Scientist: The surface this nanobody covers on its target, bacterial archemetzincin, takes in the N-terminus, a strand, and hydrophobic helix faces with acidic residues nearby.

The target sequence is MRMENPRYAYNDTRCQYNSKLILKHLLDRNFQDSFRLIGVTPVDLYVPILKYVFGLAQIQGKCSIISLHRLYPMFYDQPSNPDLLLARVEKTALHELGHTLGLTHCRDRRCVMYSSTRIEDTDLKQPDFCCTCFELFQWYLKKFLHQSF

The starting nanobody is QVQLVESGGGLVQAGDSLRLACAASGIISSILGMGWFRQAPGKEREYIARIFKRGDRTYYADSVKGRYTISRDNAKNTAYLQMNSLKPEDTANYYCAALFLVFPEDFLVLRNYWGQGTQVTVSS

The predicted pose of the binder on its target:
């Protein structure tokens, strides 16, 4: 399955793609056989009040998106590093997944729900929830798993 | 696609132990967690144990805490449930469930999967 070319979301002045428009587009697609969906795009994303975002999610919703654009080590003039890319993708995906289940940002810098405003934030946090966020994640997950039967 | 297969159920005496296994197969990009539910006849499903991606993160229902231990073998994509000091009240159909991220090309899809169940019967 491939995402459509998001030209409809492109902003010429910013040379970036409006993440809210892409997310709305994904919501119109039928994904009846999935619990949660995370779209993965190579393009650079923004929301109006920020210079860029790594992703965007519905709070307590089905859909989110993440961008690879600023996760590549090569974006920061570093050599290609597939393991680092995958680690960054995992953390970014888990973060947006947490939002779709209802979690909000966490103040613990090591928690995956910590708000990453720069790639260093993503690199320093763990691909795991802190104790508090983990309890909330379990609570939301338990609720949805019972309903998925 | 992804399949979960439970094994290890059977008939045992009160006080005995059993070890259940849940093996996941198919195309899996990341296992977020694996867990166990049980359902006795005429009762609601009970979520009894879960192990998260990092094996030091576990959950147990109060009804089994201290008697059951969940573990996993990431190389085999298998979760285990060690059940000790079994009681007749533990008689139920035990279901494995797992939450996976799978990679169809441009998407990470979070899906939950269920096994068919394995029966555990504990006689007094």
């Amino acid at each position: 399955m491939r995402m459509e070319n998001p030209r409809y979301a492109y902003n010429d002045t910013r040379c970036q793609y409006n993440s809210k428009l892409i997310l709305k587009h994904l919501l119109d697609r039928n994904f009846q056989d999935s619990f949660r969906l995370i779209g993965v795009t190579p393009v650079d994303l923004y929301v109006p009040i920020l210079k860029y975002v790594f992703g965007l999610a519905q709070i307590q919703g089905k859909c989110s998106i993440i961008s690879l654009h600023r996760l590549y080590p090569m974006f920061y003039d570093q050599p290609s590093n597939p393991d680092l890319l995958l680690a960054r993708v995992e953390k970014t995906a888990l973060h947006e997944l947490g939002h779709t289940l209802g979690l909000t940002h966490c103040r613990d810098r090591r928690c995956v729900m910590y708000s990453s405003t720069r790639i260093e934030d993503t690199d320093l946090k763990q691909p795991d929830f802190c104790c508090t966020c983990f309890e909330l994640f379990q609570w939301y997950l338990k609720k949805f798993l019972h309903q998925s039967f | 696609q992804v399949q979960l297969v439970e094994s290890g159920g059977g008939l045992v005496q009160a006080g005995d132990s059993l070890r259940l296994a849940c093996a996941a197969s198919g195309i899996i990009s990341s296992i977020l967690g694996m867990g166990w539910f049980r359902q006795a006849p005429g009762k609601e499903r009970e979520y009894i144990a879960r192990i998260f991606k990092r094996g030091d993160r576990t959950y147990y229902a109060d009804s089994v805490k201290g008697r059951y231990t969940i573990s996993r073998d990431n190389a085999k994509n298998t979760a285990y449930l060690q059940m000790n000091s079994l009681k007749p009240e533990d008689t139920a159909n035990y279901y494995c469930a797992a939450l996976f991220l799978v990679f169809p090309e441009d998407f990470l899809v979070l899906r939950n999967y269920w096994g068919q169940g394995t029966q555990v019967t504990v006689s007094s």

Colleague: Numbering runs sequentially along each chain, not by an antibody scheme. The binder's CDR3 pairs with the target strand around R36 to V40 and reaches the N-terminus, while CDR1 and CDR2 lie against the helices and the loop carrying target D128. Nothing here is measured in a lab: structures and effects alike are computed. Each mutant is compared with the baseline, the best design so far.

Scientist: What would you anticipate from R54D/F107W/L110E in the binder?

Colleague: A predicted decline, with no reliable pose to show new contacts. In the baseline, CDR3's F107 nestles among target M1, M3, L26 and L37, where tryptophan may be too bulky. The other mutations put acids beside target D128 and hydrophobic L97, so any of the three could be responsible.

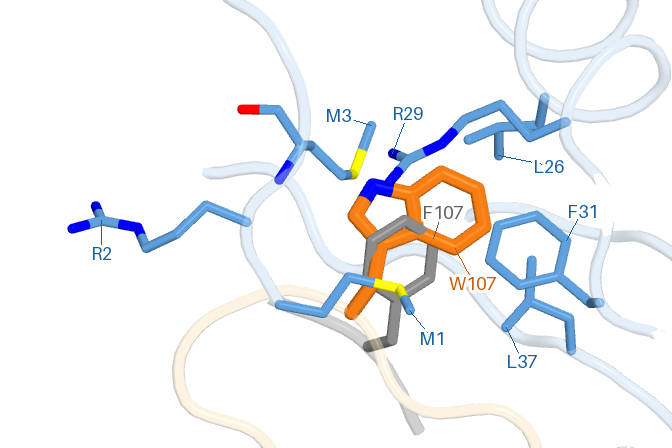
F107W overlaid on the baseline pose near target M1, M3, L26 and L37, with the old side chain gray, the new one orange and target residues blue. These views use one predicted model apiece and draw its polar contacts as dashes; the discussion ignores those that don't recur across predictions.

Scientist: Does L99F/D106E make it a better binder?

Colleague: No, it is predicted to be worse, and its placement is uncertain. Binder L99 rests on target L141, while D106 forms a salt bridge with target R2 and hydrogen bonds to the target backbone. Glutamate keeps the charge, but its extra length may fit poorly there.

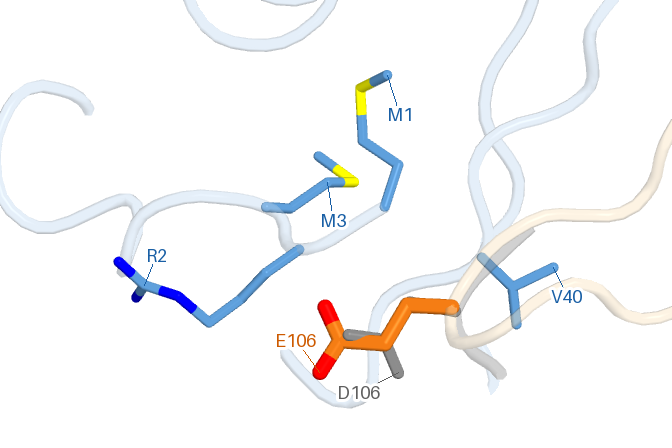
D106E beside target M1, R2, M3 and V40.

Scientist: Compared with the baseline, does S30P/R57E/L99I improve binding?

Colleague: No, predicted binding declines, and no clear pose emerges. CDR2's R57 pairs with target D128 and hydrogen bonds to the backbone of F129, so glutamate would probably turn attraction into repulsion. Proline could also distort CDR1, and isoleucine changes the shape presented to target L141.

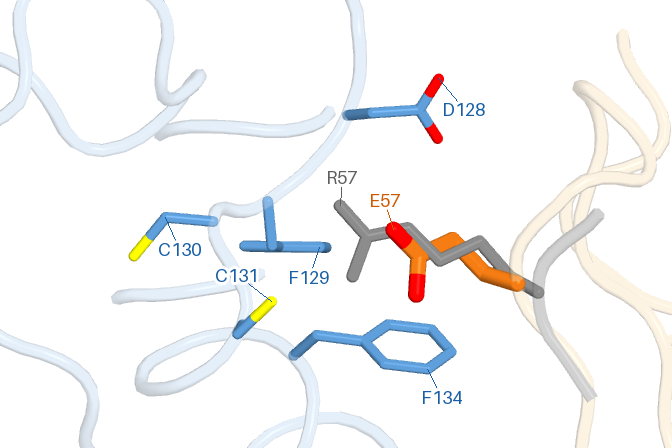
R57E near target D128, F129 and F134.

Scientist: Verdict on L101F/D106E/F107G?

Colleague: Detrimental in the prediction, with no dependable pose. Glycine removes the whole ring that binder F107 tucks against the target's N-terminus and strand, a plausible cost. But D106E is present again, and binder L101, which only grazes target I38, grows too.

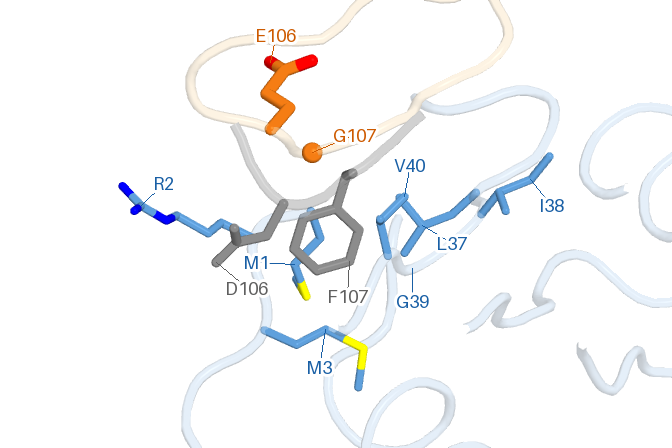
F107G and D106E near target M1, R2, M3 and L37.

Scientist: Does R54E/L110P/N112D weaken binding?

Colleague: Yes, the predicted loss is large, and the binder cannot be placed reliably. Binder L110 shares a backbone hydrogen bond with target R36, and proline, lacking an amide hydrogen, could disrupt that strand pairing. The new acids replace residues lying against target D128 and L145, neither an inviting neighbour.

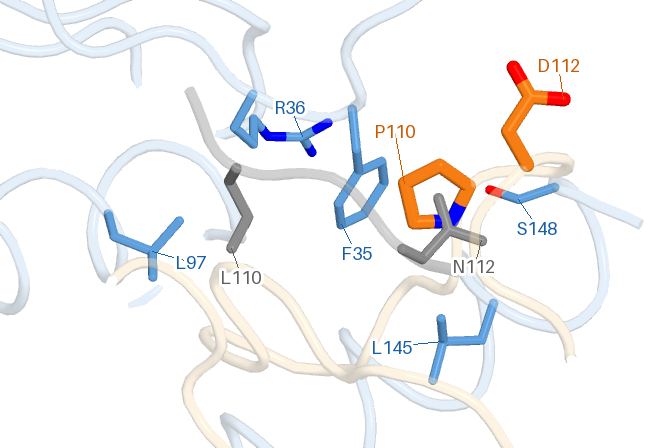
L110P and N112D overlaid on the baseline pose near target F35, R36, L97 and L145.

Scientist: What would you expect from R50K/K53E/F107S?

Colleague: A decline in predicted binding, without a trustworthy pose. Binder K53 forms a salt bridge with target E90, which glutamate cannot do, and serine leaves little to fill the hydrophobic site of F107. Binder R50 only brushes target Q138 and L141.

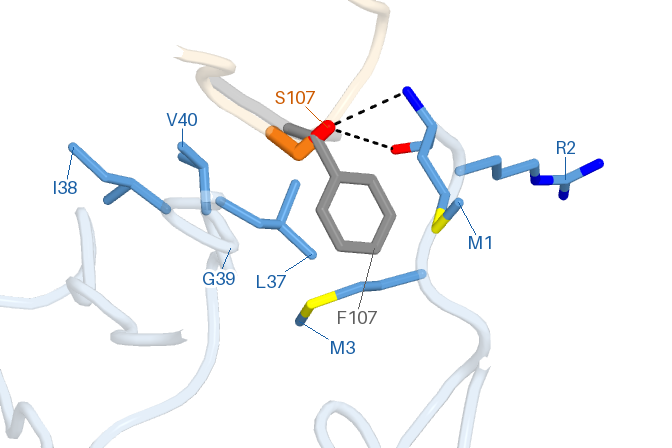
F107S near target M1, M3, L37 and G39.

Scientist: Is F52E/L110S a better binder?

Colleague: No, it is modelled as worse, with its pose unresolved. Binder F52 sits against target F129, F134 and F137, and L110 against F35, R36 and L97. Both mutations put polar groups on largely hydrophobic surfaces, probably sacrificing packing.

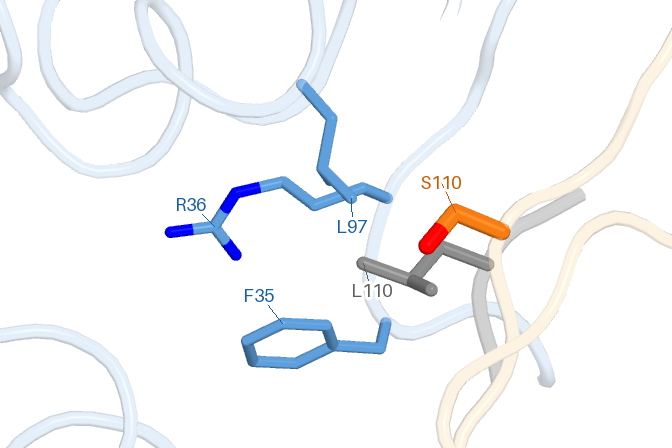
L110S near target F35, R36 and L97.

Scientist: Does binding improve over the baseline with L32I/R57Y/N112S?

Colleague: No, it is predicted to fall, and the pose is again uncertain. Tyrosine cannot reproduce binder R57's salt bridge to target D128. The other mutations reshape contacts with target L94 and L145, so the charge loss is only one candidate.

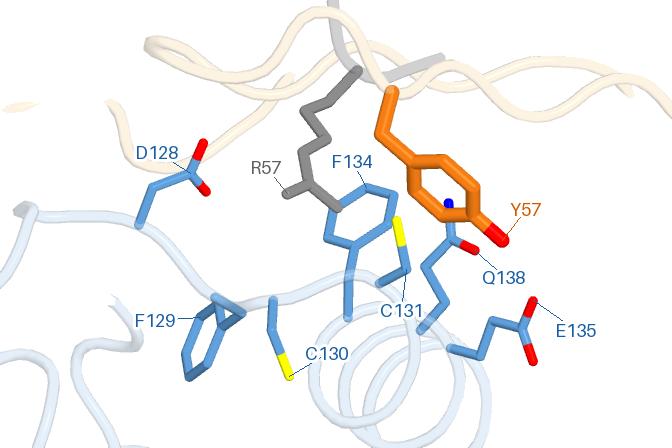
R57Y overlaid on the baseline pose near target D128, F129 and F134.

Scientist: Your verdict on L110E/R111A?

Colleague: Predicted to be detrimental, with no convincing pose. Binder R111 hardly meets target D33 and S34, whereas L110 packs against the strand and L97. A charge in that hydrophobic spot seems the likelier problem.

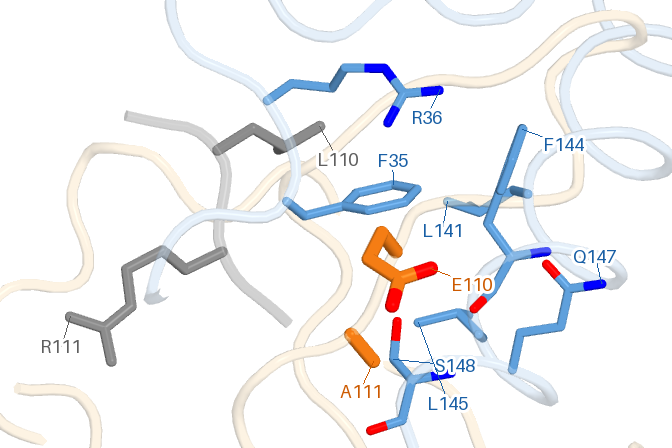
L110E and R111A overlaid on the baseline pose near target F35, R36 and L141.

Scientist: Does L99F/P104R/L110F weaken binding?

Colleague: No, it strengthens predicted binding and becomes the baseline. Binder F110 keeps the backbone bond to target R36 and the packing on L97, and trades F35 for L141. Binder F99 still rests on target L141, R104 only skims M1, and binder L32 loses target L94. A ring bridging strand and helices may explain the gain, though no mutation is isolated.

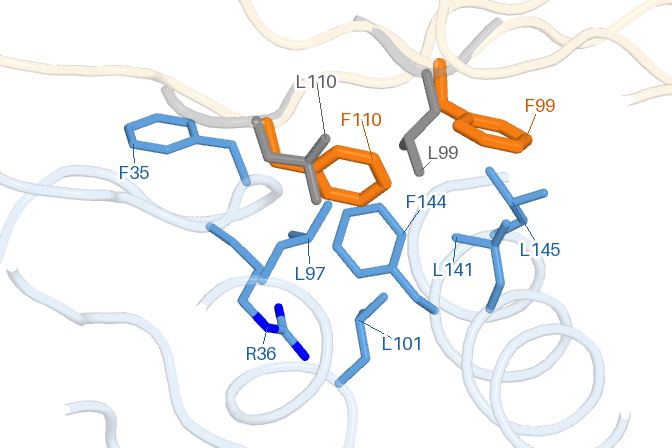
L110F and L99F near target R36, L97, L141 and L145.

Scientist: What do you anticipate for R57K/L108I/N112L?

Colleague: Essentially no predicted change, so the baseline stays. Binder I108 keeps leucine's backbone bond to target I38 and its packing on I38 and V40. Binder K57 loses the bonds to target D128 and F129, and L112 gives up target L145, with surprisingly little net effect.

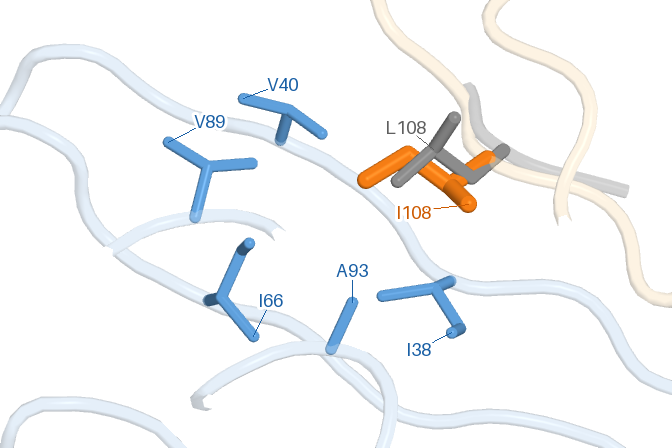
L108I near target I38, V40 and I66.

Scientist: Does K53M/G55N/L108I make a better binder?

Colleague: No, it is computed to be about the same and is not kept. Binder K53 only grazes target E90 in this baseline, so methionine has little to lose. Binder N55 adds a hydrogen bond to target D128 and R50 gains target Q138, while F107 loses target F31. Isoleucine again preserves the strand contacts.

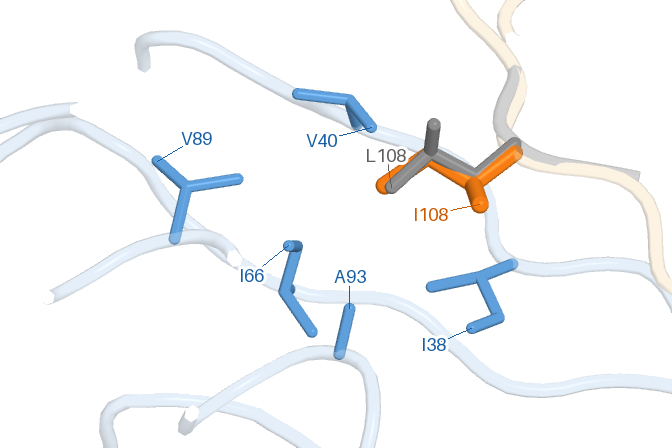
L108I against target I38 and V40, with V89 and A93 nearby.

Scientist: Against the baseline, does F107V/F110Y improve binding?

Colleague: No, predicted binding drops steeply, leaving no reliable pose. Valine probably underfills the site between target M3, L26 and L37. Tyrosine adds a hydroxyl to the ring packed on target L97 and L141, where it may lack a partner.

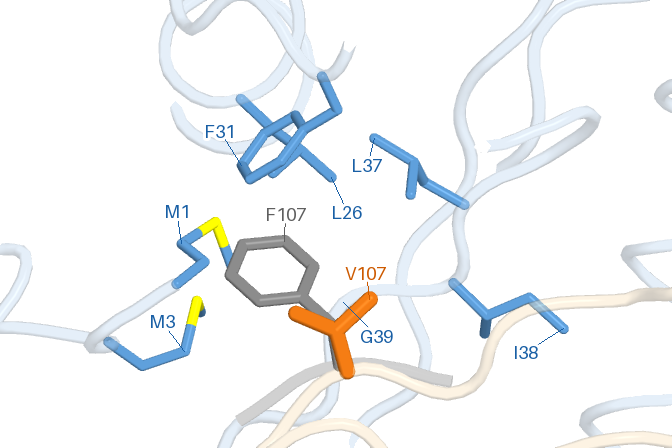
F107V near target M3, L26, F31 and L37.

Scientist: Verdict on S29L/D106S?

Colleague: Beneficial in the prediction, and it becomes the baseline. Binder S29 has no steady contact, but L29 packs against target E90. Binder S106 gives up the salt bridge to target R2 yet keeps packing on R2 and M3 and the backbone bond to V40, so the charge seems dispensable. The pose shifts, bringing binder S30 onto target E90 and L32 onto L94 and F137, while framework W114 leaves target F149.

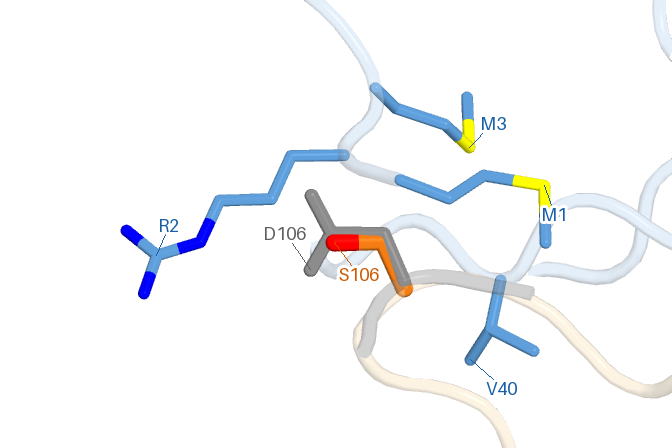
D106S beside target M1, R2, M3 and V40.

Scientist: Does G33A/F52Y weaken binding?

Colleague: No, predicted binding strengthens, and both mutations carry forward. Binder F52 packs only on target F134 in the baseline, whereas Y52 also reaches F137, Q138 and L141 and hydrogen bonds to Q138. Tyrosine seems suited to a hydrophobic patch with a polar rim. Binder A33 just brushes target L141, though it could contribute.

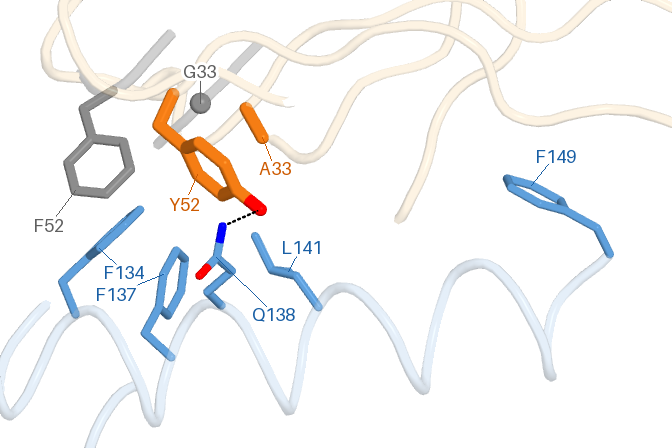
F52Y and G33A near target F134, F137, Q138 and L141.

Scientist: What outcome would you expect for I28R/G55Q/R57K?

Colleague: A large predicted decline. Binder positions 28 and 55 make no steady contact before or after, while K57 loses arginine's hold on target D128, F129 and F134. Binder L32 and F110 also lose target F137 and L141, respectively. R57K appeared earlier in a neutral mutant, so its cost may depend on context, or another mutation may act indirectly.

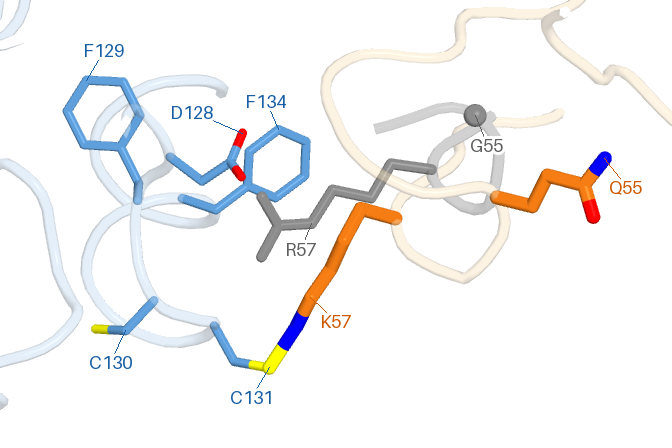
R57K and G55Q near target D128, F129 and F134.

Scientist: Is R50K/F110D a better binder?

Colleague: No, it is predicted to be much worse. Binder D110 still touches target R36 but loses the ring's packing on F35, L97, L141 and F144, and binder Y52 slips off target F137. Position 50 is marginal with either side chain, which points to the lost hydrophobic packing as the likelier cause.

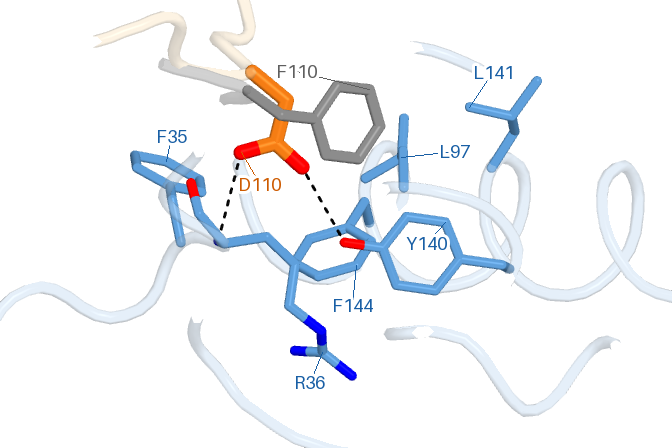
F110D near target F35, R36, L97, L141 and F144.

Scientist: Compared with the baseline, does G55Q/F99L/L108I improve binding?

Colleague: Yes, predicted binding improves, making this the baseline. Binder L99, the starting residue restored, keeps target L141 but drops F144 and L145. Binder I108 holds the same strand contacts, and Q55 has no steady partner. Elsewhere, binder F103 gains target V89, while K53 and R54 lose target P127 and D128, respectively. These contacts don't clearly explain the gain.

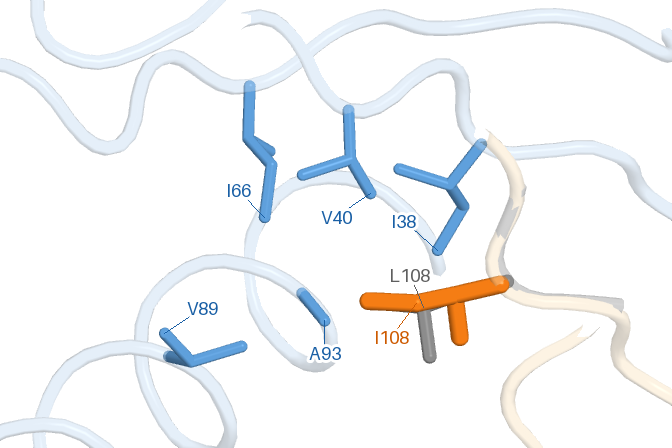
L108I near target I38, V40, V89 and A93.

Scientist: Which design is best overall?

Colleague: That last one, predicted to bind far better than the start, with a confidently modelled interface. It carries S29L/G33A/F52Y/G55Q/P104R/D106S/L108I/L110F.

Its sequence is QVQLVESGGGLVQAGDSLRLACAASGIILSILAMGWFRQAPGKEREYIARIYKRQDRTYYADSVKGRYTISRDNAKNTAYLQMNSLKPEDTANYYCAALFLVFRESFIVFRNYWGQGTQVTVSS

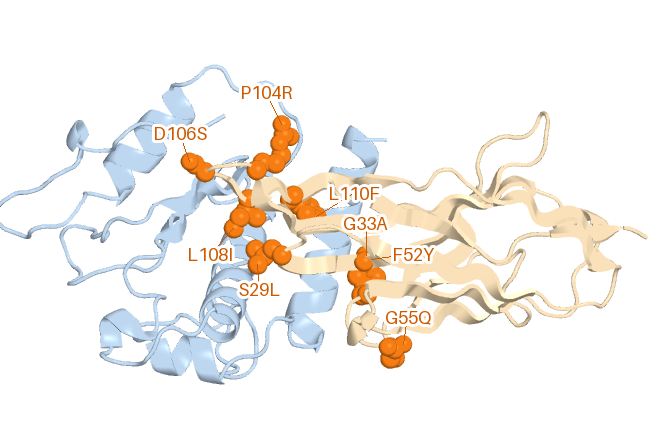
The final complex, with the target pale blue, the binder pale orange and side chains that differ from the start as orange spheres.

Scientist: So what does this target want from a binder?

Colleague: The predictions favor a CDR3 that pairs its backbone with target R36, I38 and V40 and lays hydrophobic side chains alongside. That means phenylalanine at binder 107 among target M3, L26 and L37, leucine or isoleucine at 108, and phenylalanine at 110 against target L97 and L141. A small residue, serine or aspartate, suits binder 106.

On the helices, they favor tyrosine at binder 52 for target F134, F137 and Q138, with hydrophobic support from binder L29, L32, L99, L101 and F103. Binder K53 and R57 complement target E90 and D128, although each can be replaced in some contexts.

They argue against replacing binder F107, putting polar residues or proline at 110, lengthening 106 to glutamate, or placing acids at 52, 53, 54 or 57. Since mutations always come in groups here, these preferences are inferred from patterns rather than isolated effects.